# Fitting a nanobody to bacterial arsenate reductase

The surface this nanobody covers on bacterial arsenate reductase combines an exposed strand, a neighboring helix and the loops around them. The strand offers backbone hydrogen bonds, while aromatic and aliphatic side chains form a hydrophobic patch beside it. All structures and binding effects described here come from computation rather than measurement.

Target sequence: MTCGKTREFLAQKGITAKTIIDARKERFGAEAALKLTEEVSEVIAAKGKKVVRFNLAKDKPSRDDLLAVLMGPSGNLRAPTLRKGKKLLVGFEPTAYAEVLG

Starting nanobody: QVQLVESGGGLVQPGGSLRLSCAASGFTFSNYLMTWVRQAPGKGPEWIAVIDDGGRIVRTDSTKGRFTISRDNAKNTLYLQMTSLKPEDTALYYCAKLDHVFTDDFKGYRGPGTQVTVSS

Structure prediction before any mutation:
Amino acid sequence: MTCGKTREFLAQKGITAKTIIDARKERFGAEAALKLTEEVSEVIAAKGKKVVRFNLAKDKPSRDDLLAVLMGPSGNLRAPTLRKGKKLLVGFEPTAYAEVLG
Amino acid sequence: QVQLVESGGGLVQPGGSLRLSCAASGFTFSNYLMTWVRQAPGKGPEWIAVIDDGGRIVRTDSTKGRFTISRDNAKNTLYLQMTSLKPEDTALYYCAKLDHVFTDDFKGYRGPGTQVTVSS
Repeated sequence: MTCGKTREFLAQKGITAKTIIDARKERFGAEAALKLTEEVSEVIAAKGKKVVRFNLAKDKPSRDDLLAVLMGPSGNLRAPTLRKGKKLLVGFEPTAYAEVLG
Repeated sequence: QVQLVESGGGLVQPGGSLRLSCAASGFTFSNYLMTWVRQAPGKGPEWIAVIDDGGRIVRTDSTKGRFTISRDNAKNTLYLQMTSLKPEDTALYYCAKLDHVFTDDFKGYRGPGTQVTVSS
């Protein structure tokens, strides 16, 4: 069983996973994804060609509102997801990345 | 195990050009977003560019378009083409593999870096 390197990835996020086959992929389910939003003030999500933004204190999105922009068809957090300071960028959208990376 | 090894740095005169390379092994390179970051002494890390698995690029304002990220998935290699170099570009340049979830401190999978020094 070769899971040492996968554990290093997940330990950075406070998650321990024992994935035996294809240990090189990380998985984030709904609860882990929602936990990430607890650490930020803004969620910026790519949705097709559009960008959906939540200011968490002002917009107070419901759990379902958040999951609708966080989760992909597989039921896992959309990849890639970037945390930059108090912002969480979900999915790769070049304009949003350029704005946040500055 | 993931390995990233940068090369191509060195001493260069202002106005010069360099091409940095990042050799990747230990993972399926073509499946991952990759980035170049630089860090000057006493400063925090500064993002330069991100490239996705399909070749879409985001550049930051920090280099004002003088630097171009690219990749060759067949060779497992990431590149940074640098032109019109200035003394303020002096820094340690490193590449990083961007996992599913990542942060701007780049503590996960990055190489040791290659030094670029721009001085007359």

Numbering is sequential along each chain and follows no antibody scheme. In the starting model, the binder's CDR3 pairs with the target strand at T81 and R83, while CDR2 gathers around target F92. Each candidate is compared with the parent sequence, the best design so far.

## 1. D52F

Problem: Binder D52, in CDR2, rests against target F92. What happens when D52F puts an aromatic ring there?

Solution: The mutation is expected to reduce affinity and is set aside. No reliable binding arrangement emerges, perhaps because the ring needs more room than this site offers.

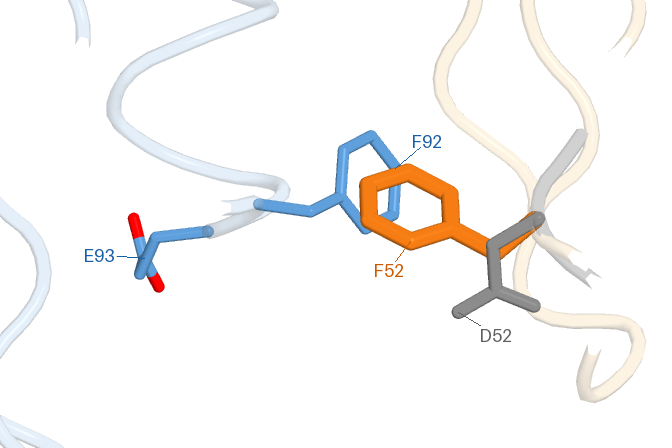
D52F is overlaid on the parent's pose near target F92 and E93, with the old side chain gray, the new one orange and target residues blue. Dashes in these pictures mark polar contacts in a single prediction; some don't hold up in repeat predictions, and the text doesn't count them.

## 2. K107V

Problem: Binder K107, in CDR3, has no lasting contact with the target. Does the shorter, uncharged side chain of K107V matter?

Solution: Predicted affinity is about the same, so the parent sequence stays. Valine also finds no steady partner, although the binder shifts and its V101 leaves target L36.

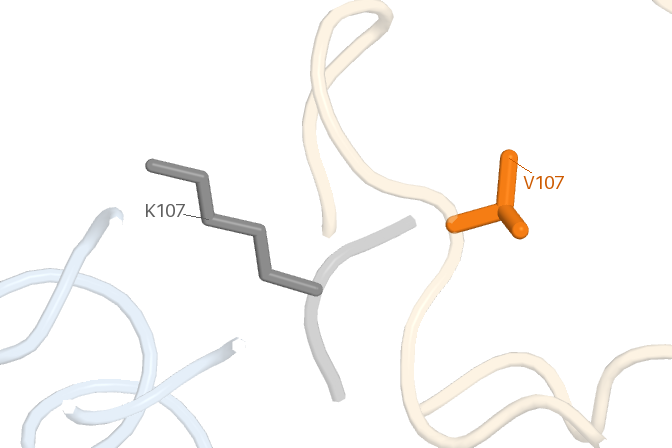
K107V is shown with the parent overlaid on the new pose and no target residue close enough to draw.

## 3. L33I

Problem: Binder L33, in CDR1, lies against target P80 and F92. What comes of moving its branch point toward the backbone with L33I?

Solution: Affinity is expected to hold level, and leucine stays. Isoleucine, similar in size and hydrophobicity, touches the same residues, though binder F102 loses contact with target Y97.

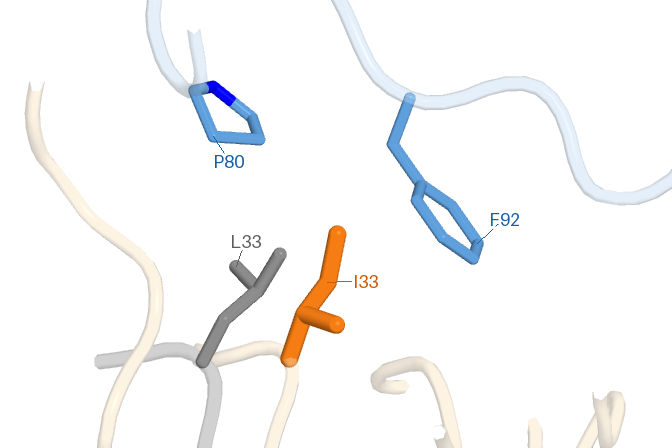
L33I appears beside target P80 and F92.

## 4. D104N

Problem: Binder D104, in CDR3, makes a backbone hydrogen bond with target R83 and lies against K84, forming a salt bridge. How does the neutral amide of D104N fare?

Solution: Reduced affinity is expected, and the candidate is dropped. Its placement on the target is uncertain. Asparagine plausibly gives up the attraction to K84 without supplying anything in exchange.

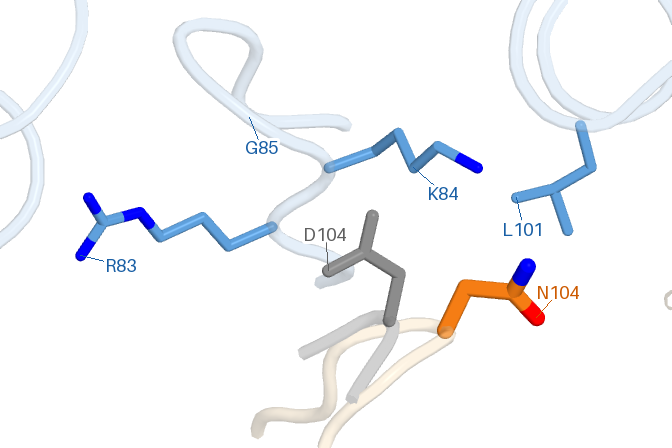
D104N is shown with target R83, K84, G85 and L101.

## 5. V58W

Problem: Binder V58, in CDR2, touches target F92 and the helix residues P94, Y97 and A98. What does the much larger ring system of V58W do here?

Solution: V58W is expected to enhance affinity and joins the parent sequence. Tryptophan keeps F92, Y97 and A98, trades P94 for L101, and hydrogen bonds to the backbone of target G102. As the binder shifts, its R56 stops packing against F92 and its F102 leaves Y97. The broad hydrophobic face and NH donor of the indole probably outweigh those losses.

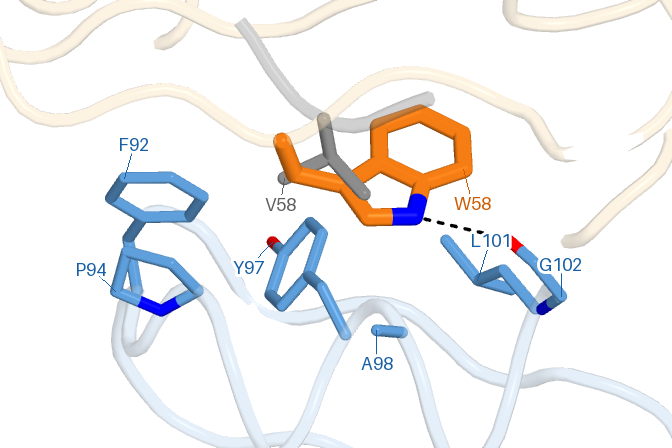
V58W sits among target F92, P94, Y97, A98, L101 and G102.

## 6. D52G

Problem: Binder D52 still leans on target F92. What if D52G removes the side chain altogether?

Solution: This candidate is expected to reduce affinity and is not kept. Glycine makes no steady contact, and the binder moves. Its W47 gains target F92 but loses L82, its F102 regains Y97, its L33 leaves F92, and its R56 leaves P94. Taken with D52F, this suggests that the site suits a compact side chain.

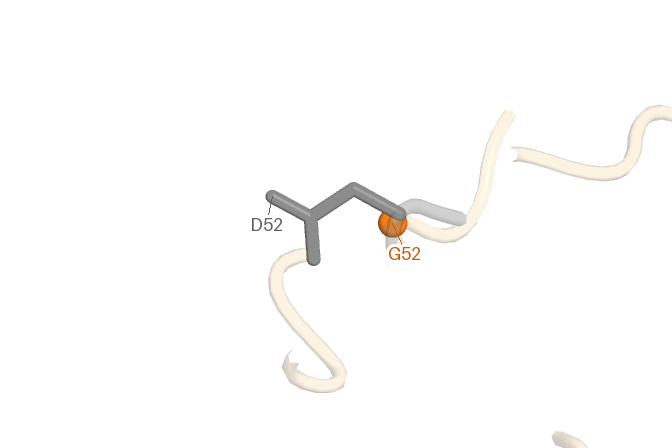
D52G is shown with the parent overlaid on the new pose and no target residue within drawing range.

## 7. L33M

Problem: Binder L33 contacts target P80 and F92. How does the longer, unbranched chain of L33M compare?

Solution: The prediction is reduced affinity, so the parent sequence stands. Methionine reaches the same residues, but the binder shifts and its D104 loses the backbone hydrogen bond with target R83. Extra length here may disturb the strand pairing.

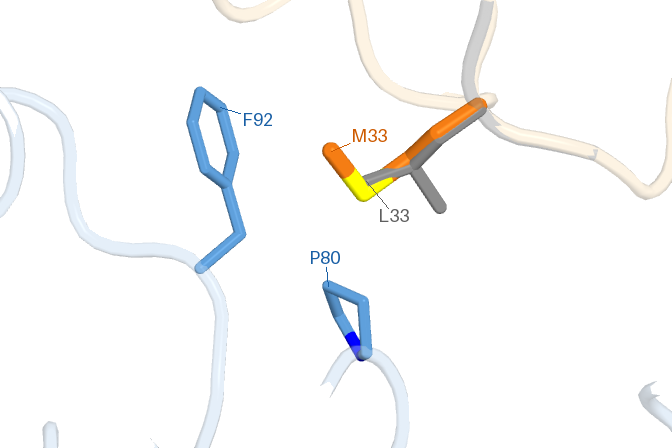
L33M appears near target P80 and F92, with the parent overlaid on the new pose.

## 8. R56Y

Problem: Binder R56, in CDR2, hydrogen bonds to the backbone of target F92 and rests on P94. What follows from R56Y?

Solution: A large reduction in affinity is expected, and arginine stays. The complex cannot be modelled with confidence. A rigid tyrosine probably cannot deliver a donor to the backbone as flexible arginine does.

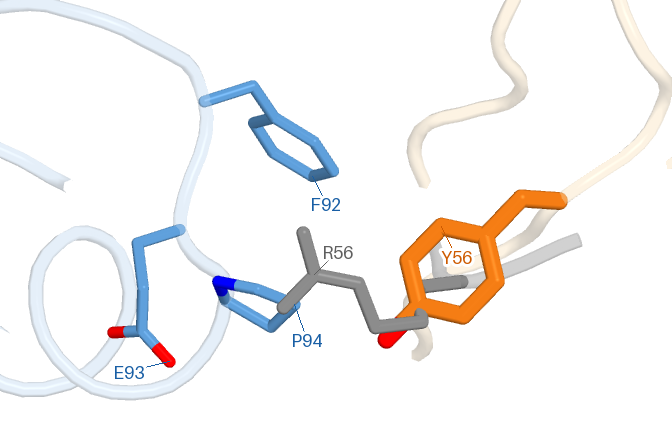
R56Y is shown beside target F92, E93 and P94.

## 9. K107A

Problem: Binder K107 still has no steady target partner. What is the effect of trimming it with K107A?

Solution: Expected affinity hardly moves, and the mutation is not carried forward. Alanine makes no lasting contact either, while a shift separates binder W47 from target L82. As with valine, the result suggests that this side chain contributes little.

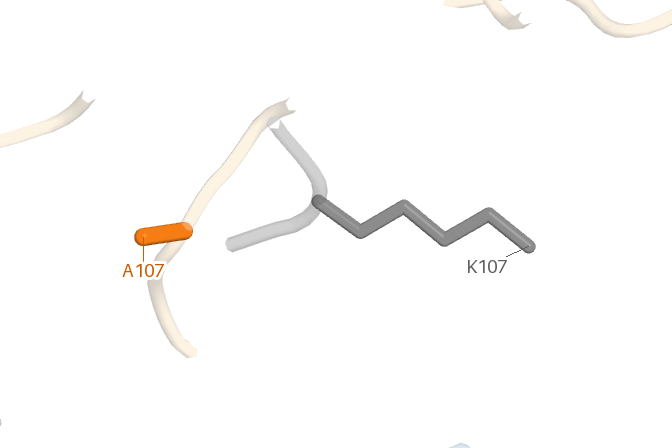
K107A is shown with the parent overlaid on the new pose and no target residue near enough to include.

## 10. D105Y

Problem: Binder D105, in CDR3, lies against target K18. How does exchanging its acid for an aromatic ring, D105Y, turn out?

Solution: The mutation is expected to reduce affinity sharply and is discarded. No dependable pose is found. Lost attraction to the lysine or crowding by the ring could be responsible.

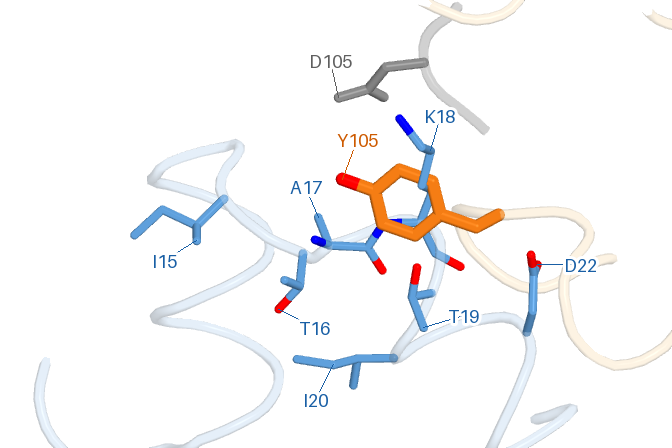
D105Y is overlaid on the parent's pose near target residues including A17, K18, T19 and I20.

## 11. R56D

Problem: Binder R56 reaches target P94 and the F92 backbone. What happens when R56D shortens it and reverses its charge?

Solution: Affinity is predicted to fall steeply, so the parent sequence is retained. The binding geometry is unresolved. Aspartate lacks arginine's reach and hydrogen bond donors, and nearby target E93 may repel it.

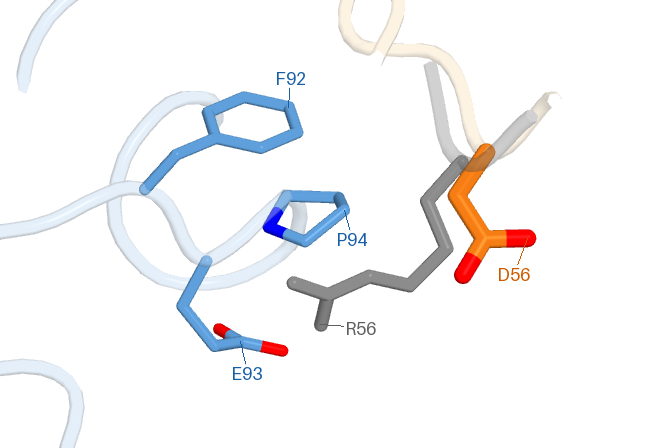
R56D is overlaid on the parent's pose beside target F92, E93 and P94.

## 12. R56F

Problem: Binder R56 combines packing on target P94 with a hydrogen bond to F92. How does the purely hydrophobic ring of R56F perform?

Solution: R56F is expected to reduce affinity greatly and is left behind. It too lacks a trustworthy pose. All the replacements tried remove the long, positively charged donor, which is the likely common cause.

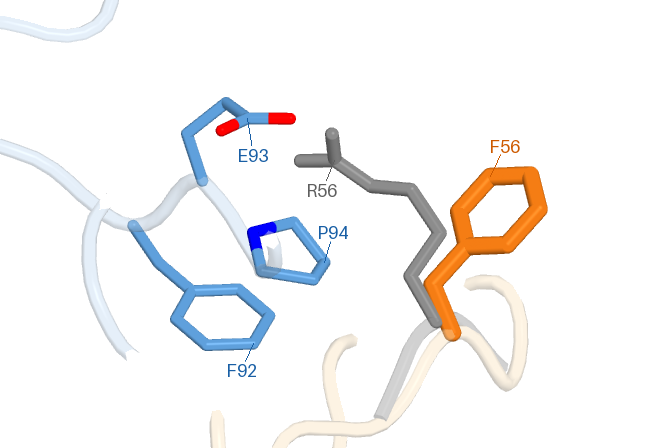
R56F is overlaid on the parent's pose with target F92, E93 and P94.

## 13. H100W

Problem: In the parent sequence, binder H100 of CDR3 only grazes target A79, P80 and T81. Does enlarging it with H100W make a difference?

Solution: Essentially unchanged affinity is expected, so histidine remains. The binder shifts and tryptophan settles against target R24, possibly exchanging one modest interaction for another.

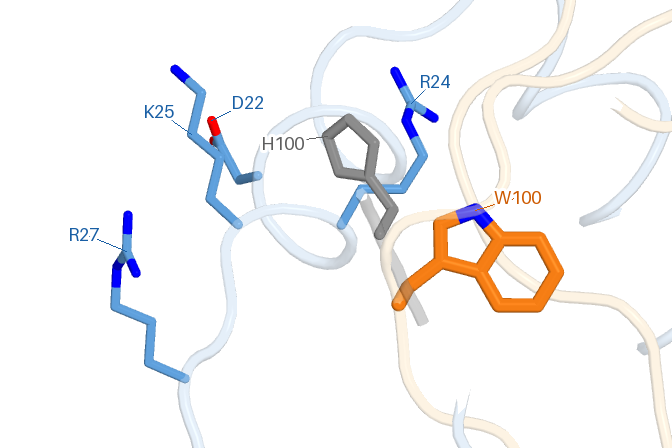
H100W appears near target D22, R24, K25 and R27.

## 14. H100Y

Problem: Binder H100 brushes target A79, P80 and T81. What does H100Y, a ring bearing a hydroxyl, bring?

Solution: This candidate is predicted to bind about as well as the parent sequence, which stays. In a shifted pose, tyrosine hydrogen bonds to the backbone of target A23, R24 and K25 and lies against R24, K25 and E26. These added contacts do not explain the flat outcome.

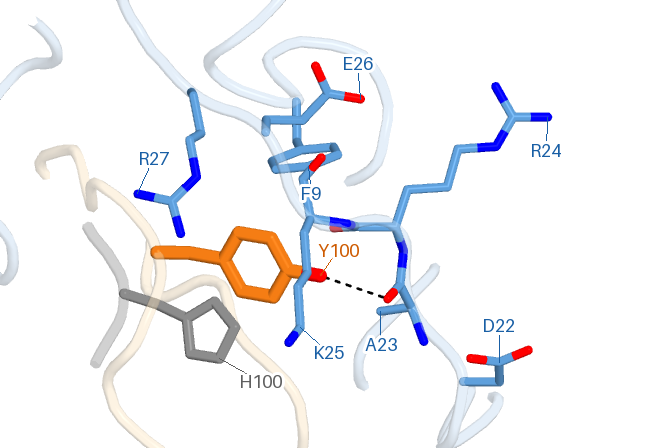
H100Y is shown with target residues including A23, R24, K25 and E26.

## 15. D99R

Problem: Binder D99, in CDR3, makes only glancing contact with target A79. What results from the longer, positive side chain of D99R?

Solution: Strongly reduced affinity is expected, and aspartate is kept. The binder has no convincing placement. The nearby target loop carries R24, K25 and R27, so charge repulsion is a reasonable explanation.

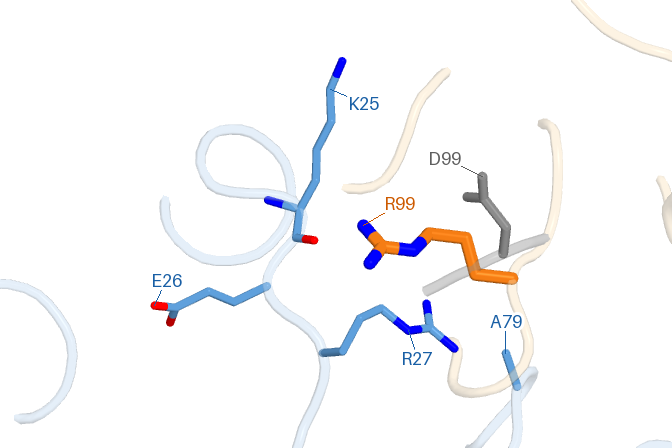
D99R is overlaid on the parent's pose near target K25, E26, R27 and A79.

## 16. L33T

Problem: Binder L33 sits against target P80 and F92. How does the smaller, more polar side chain of L33T fare?

Solution: L33T is expected to enhance affinity and is carried forward alongside V58W. The binder shifts, threonine has no steady target contact, and binder F102 leaves target L82, so contacts alone do not account for the gain. Since isoleucine changes little and methionine is unfavorable, a shorter side chain may let the binder settle more comfortably.

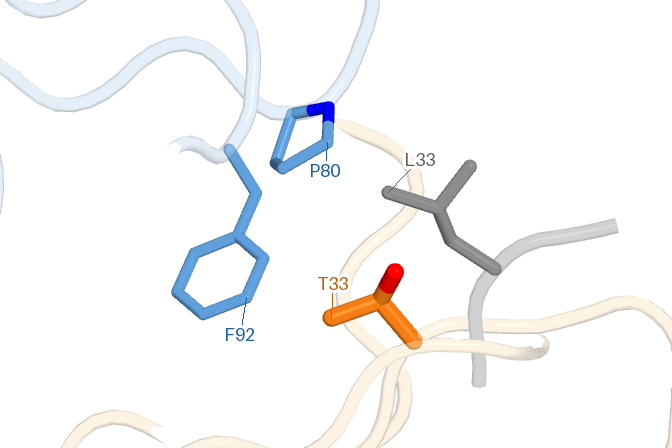
L33T is shown beside target P80 and F92.

## 17. D104Y

Problem: Binder D104 now pairs its backbone with target R83, rests on K84 and hydrogen bonds to the G85 backbone. What does D104Y do at this end of the strand?

Solution: The mutation is expected to enhance affinity greatly and is adopted. Tyrosine keeps the R83 and K84 contacts, gives up G85 and reaches target L101. With the accompanying shift, binder H100 meets target F28 and binder V101 meets L77. Unlike asparagine, the ring probably repays the lost charge with hydrophobic packing.

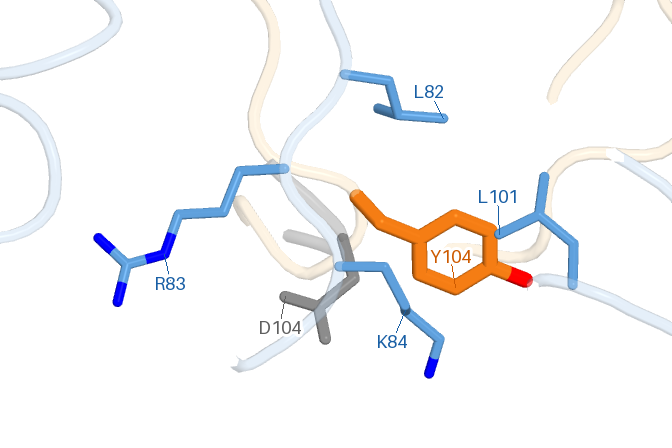
D104Y appears among target L82, R83, K84 and L101, with the parent overlaid on the new pose.

## The resulting design

The best design carries L33T, V58W and D104Y. Its interface is modelled with confidence, and its expected affinity is far higher than that of the starting nanobody.

Final nanobody: QVQLVESGGGLVQPGGSLRLSCAASGFTFSNYTMTWVRQAPGKGPEWIAVIDDGGRIWRTDSTKGRFTISRDNAKNTLYLQMTSLKPEDTALYYCAKLDHVFTYDFKGYRGPGTQVTVSS

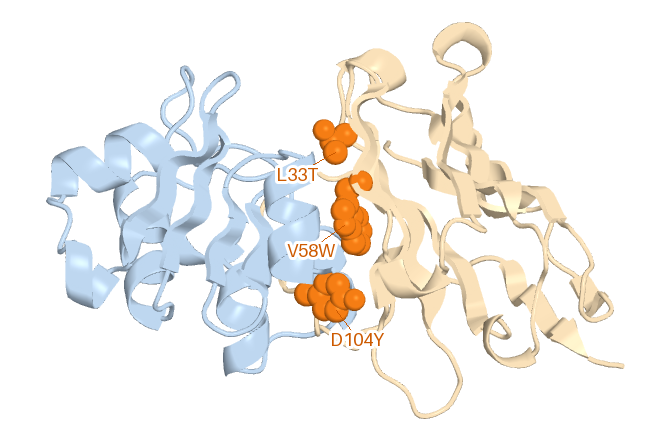
The whole final complex shows the target in pale blue, the binder in pale orange and the side chains that differ from the start as orange spheres.

## What this target wants from a binder

The predictions favor a CDR3 whose backbone, at binder positions 100, 102 and 104, pairs with target T81 and R83. They also favor large aromatics at binder positions 58 and 104. W58 covers the hydrophobic patch around target F92 and Y97, while Y104 spans target K84 and L101.

Elsewhere on the binder, they favor arginine at 56 to reach the target's F92 backbone, compact aspartate at 52 and small threonine at 33. Aspartate is also preferred at 105, and at 99, where it forms a salt bridge with target R24 in the final model. Binder positions 100 and 107 tolerate the replacements tried without a predicted gain.

The models argue against replacing binder R56, putting a positive charge at 99, lengthening 33 or stripping 52 to glycine. Aromatic bulk is no general remedy, since the rings tried at 52, 56 and 105 are all expected to reduce affinity.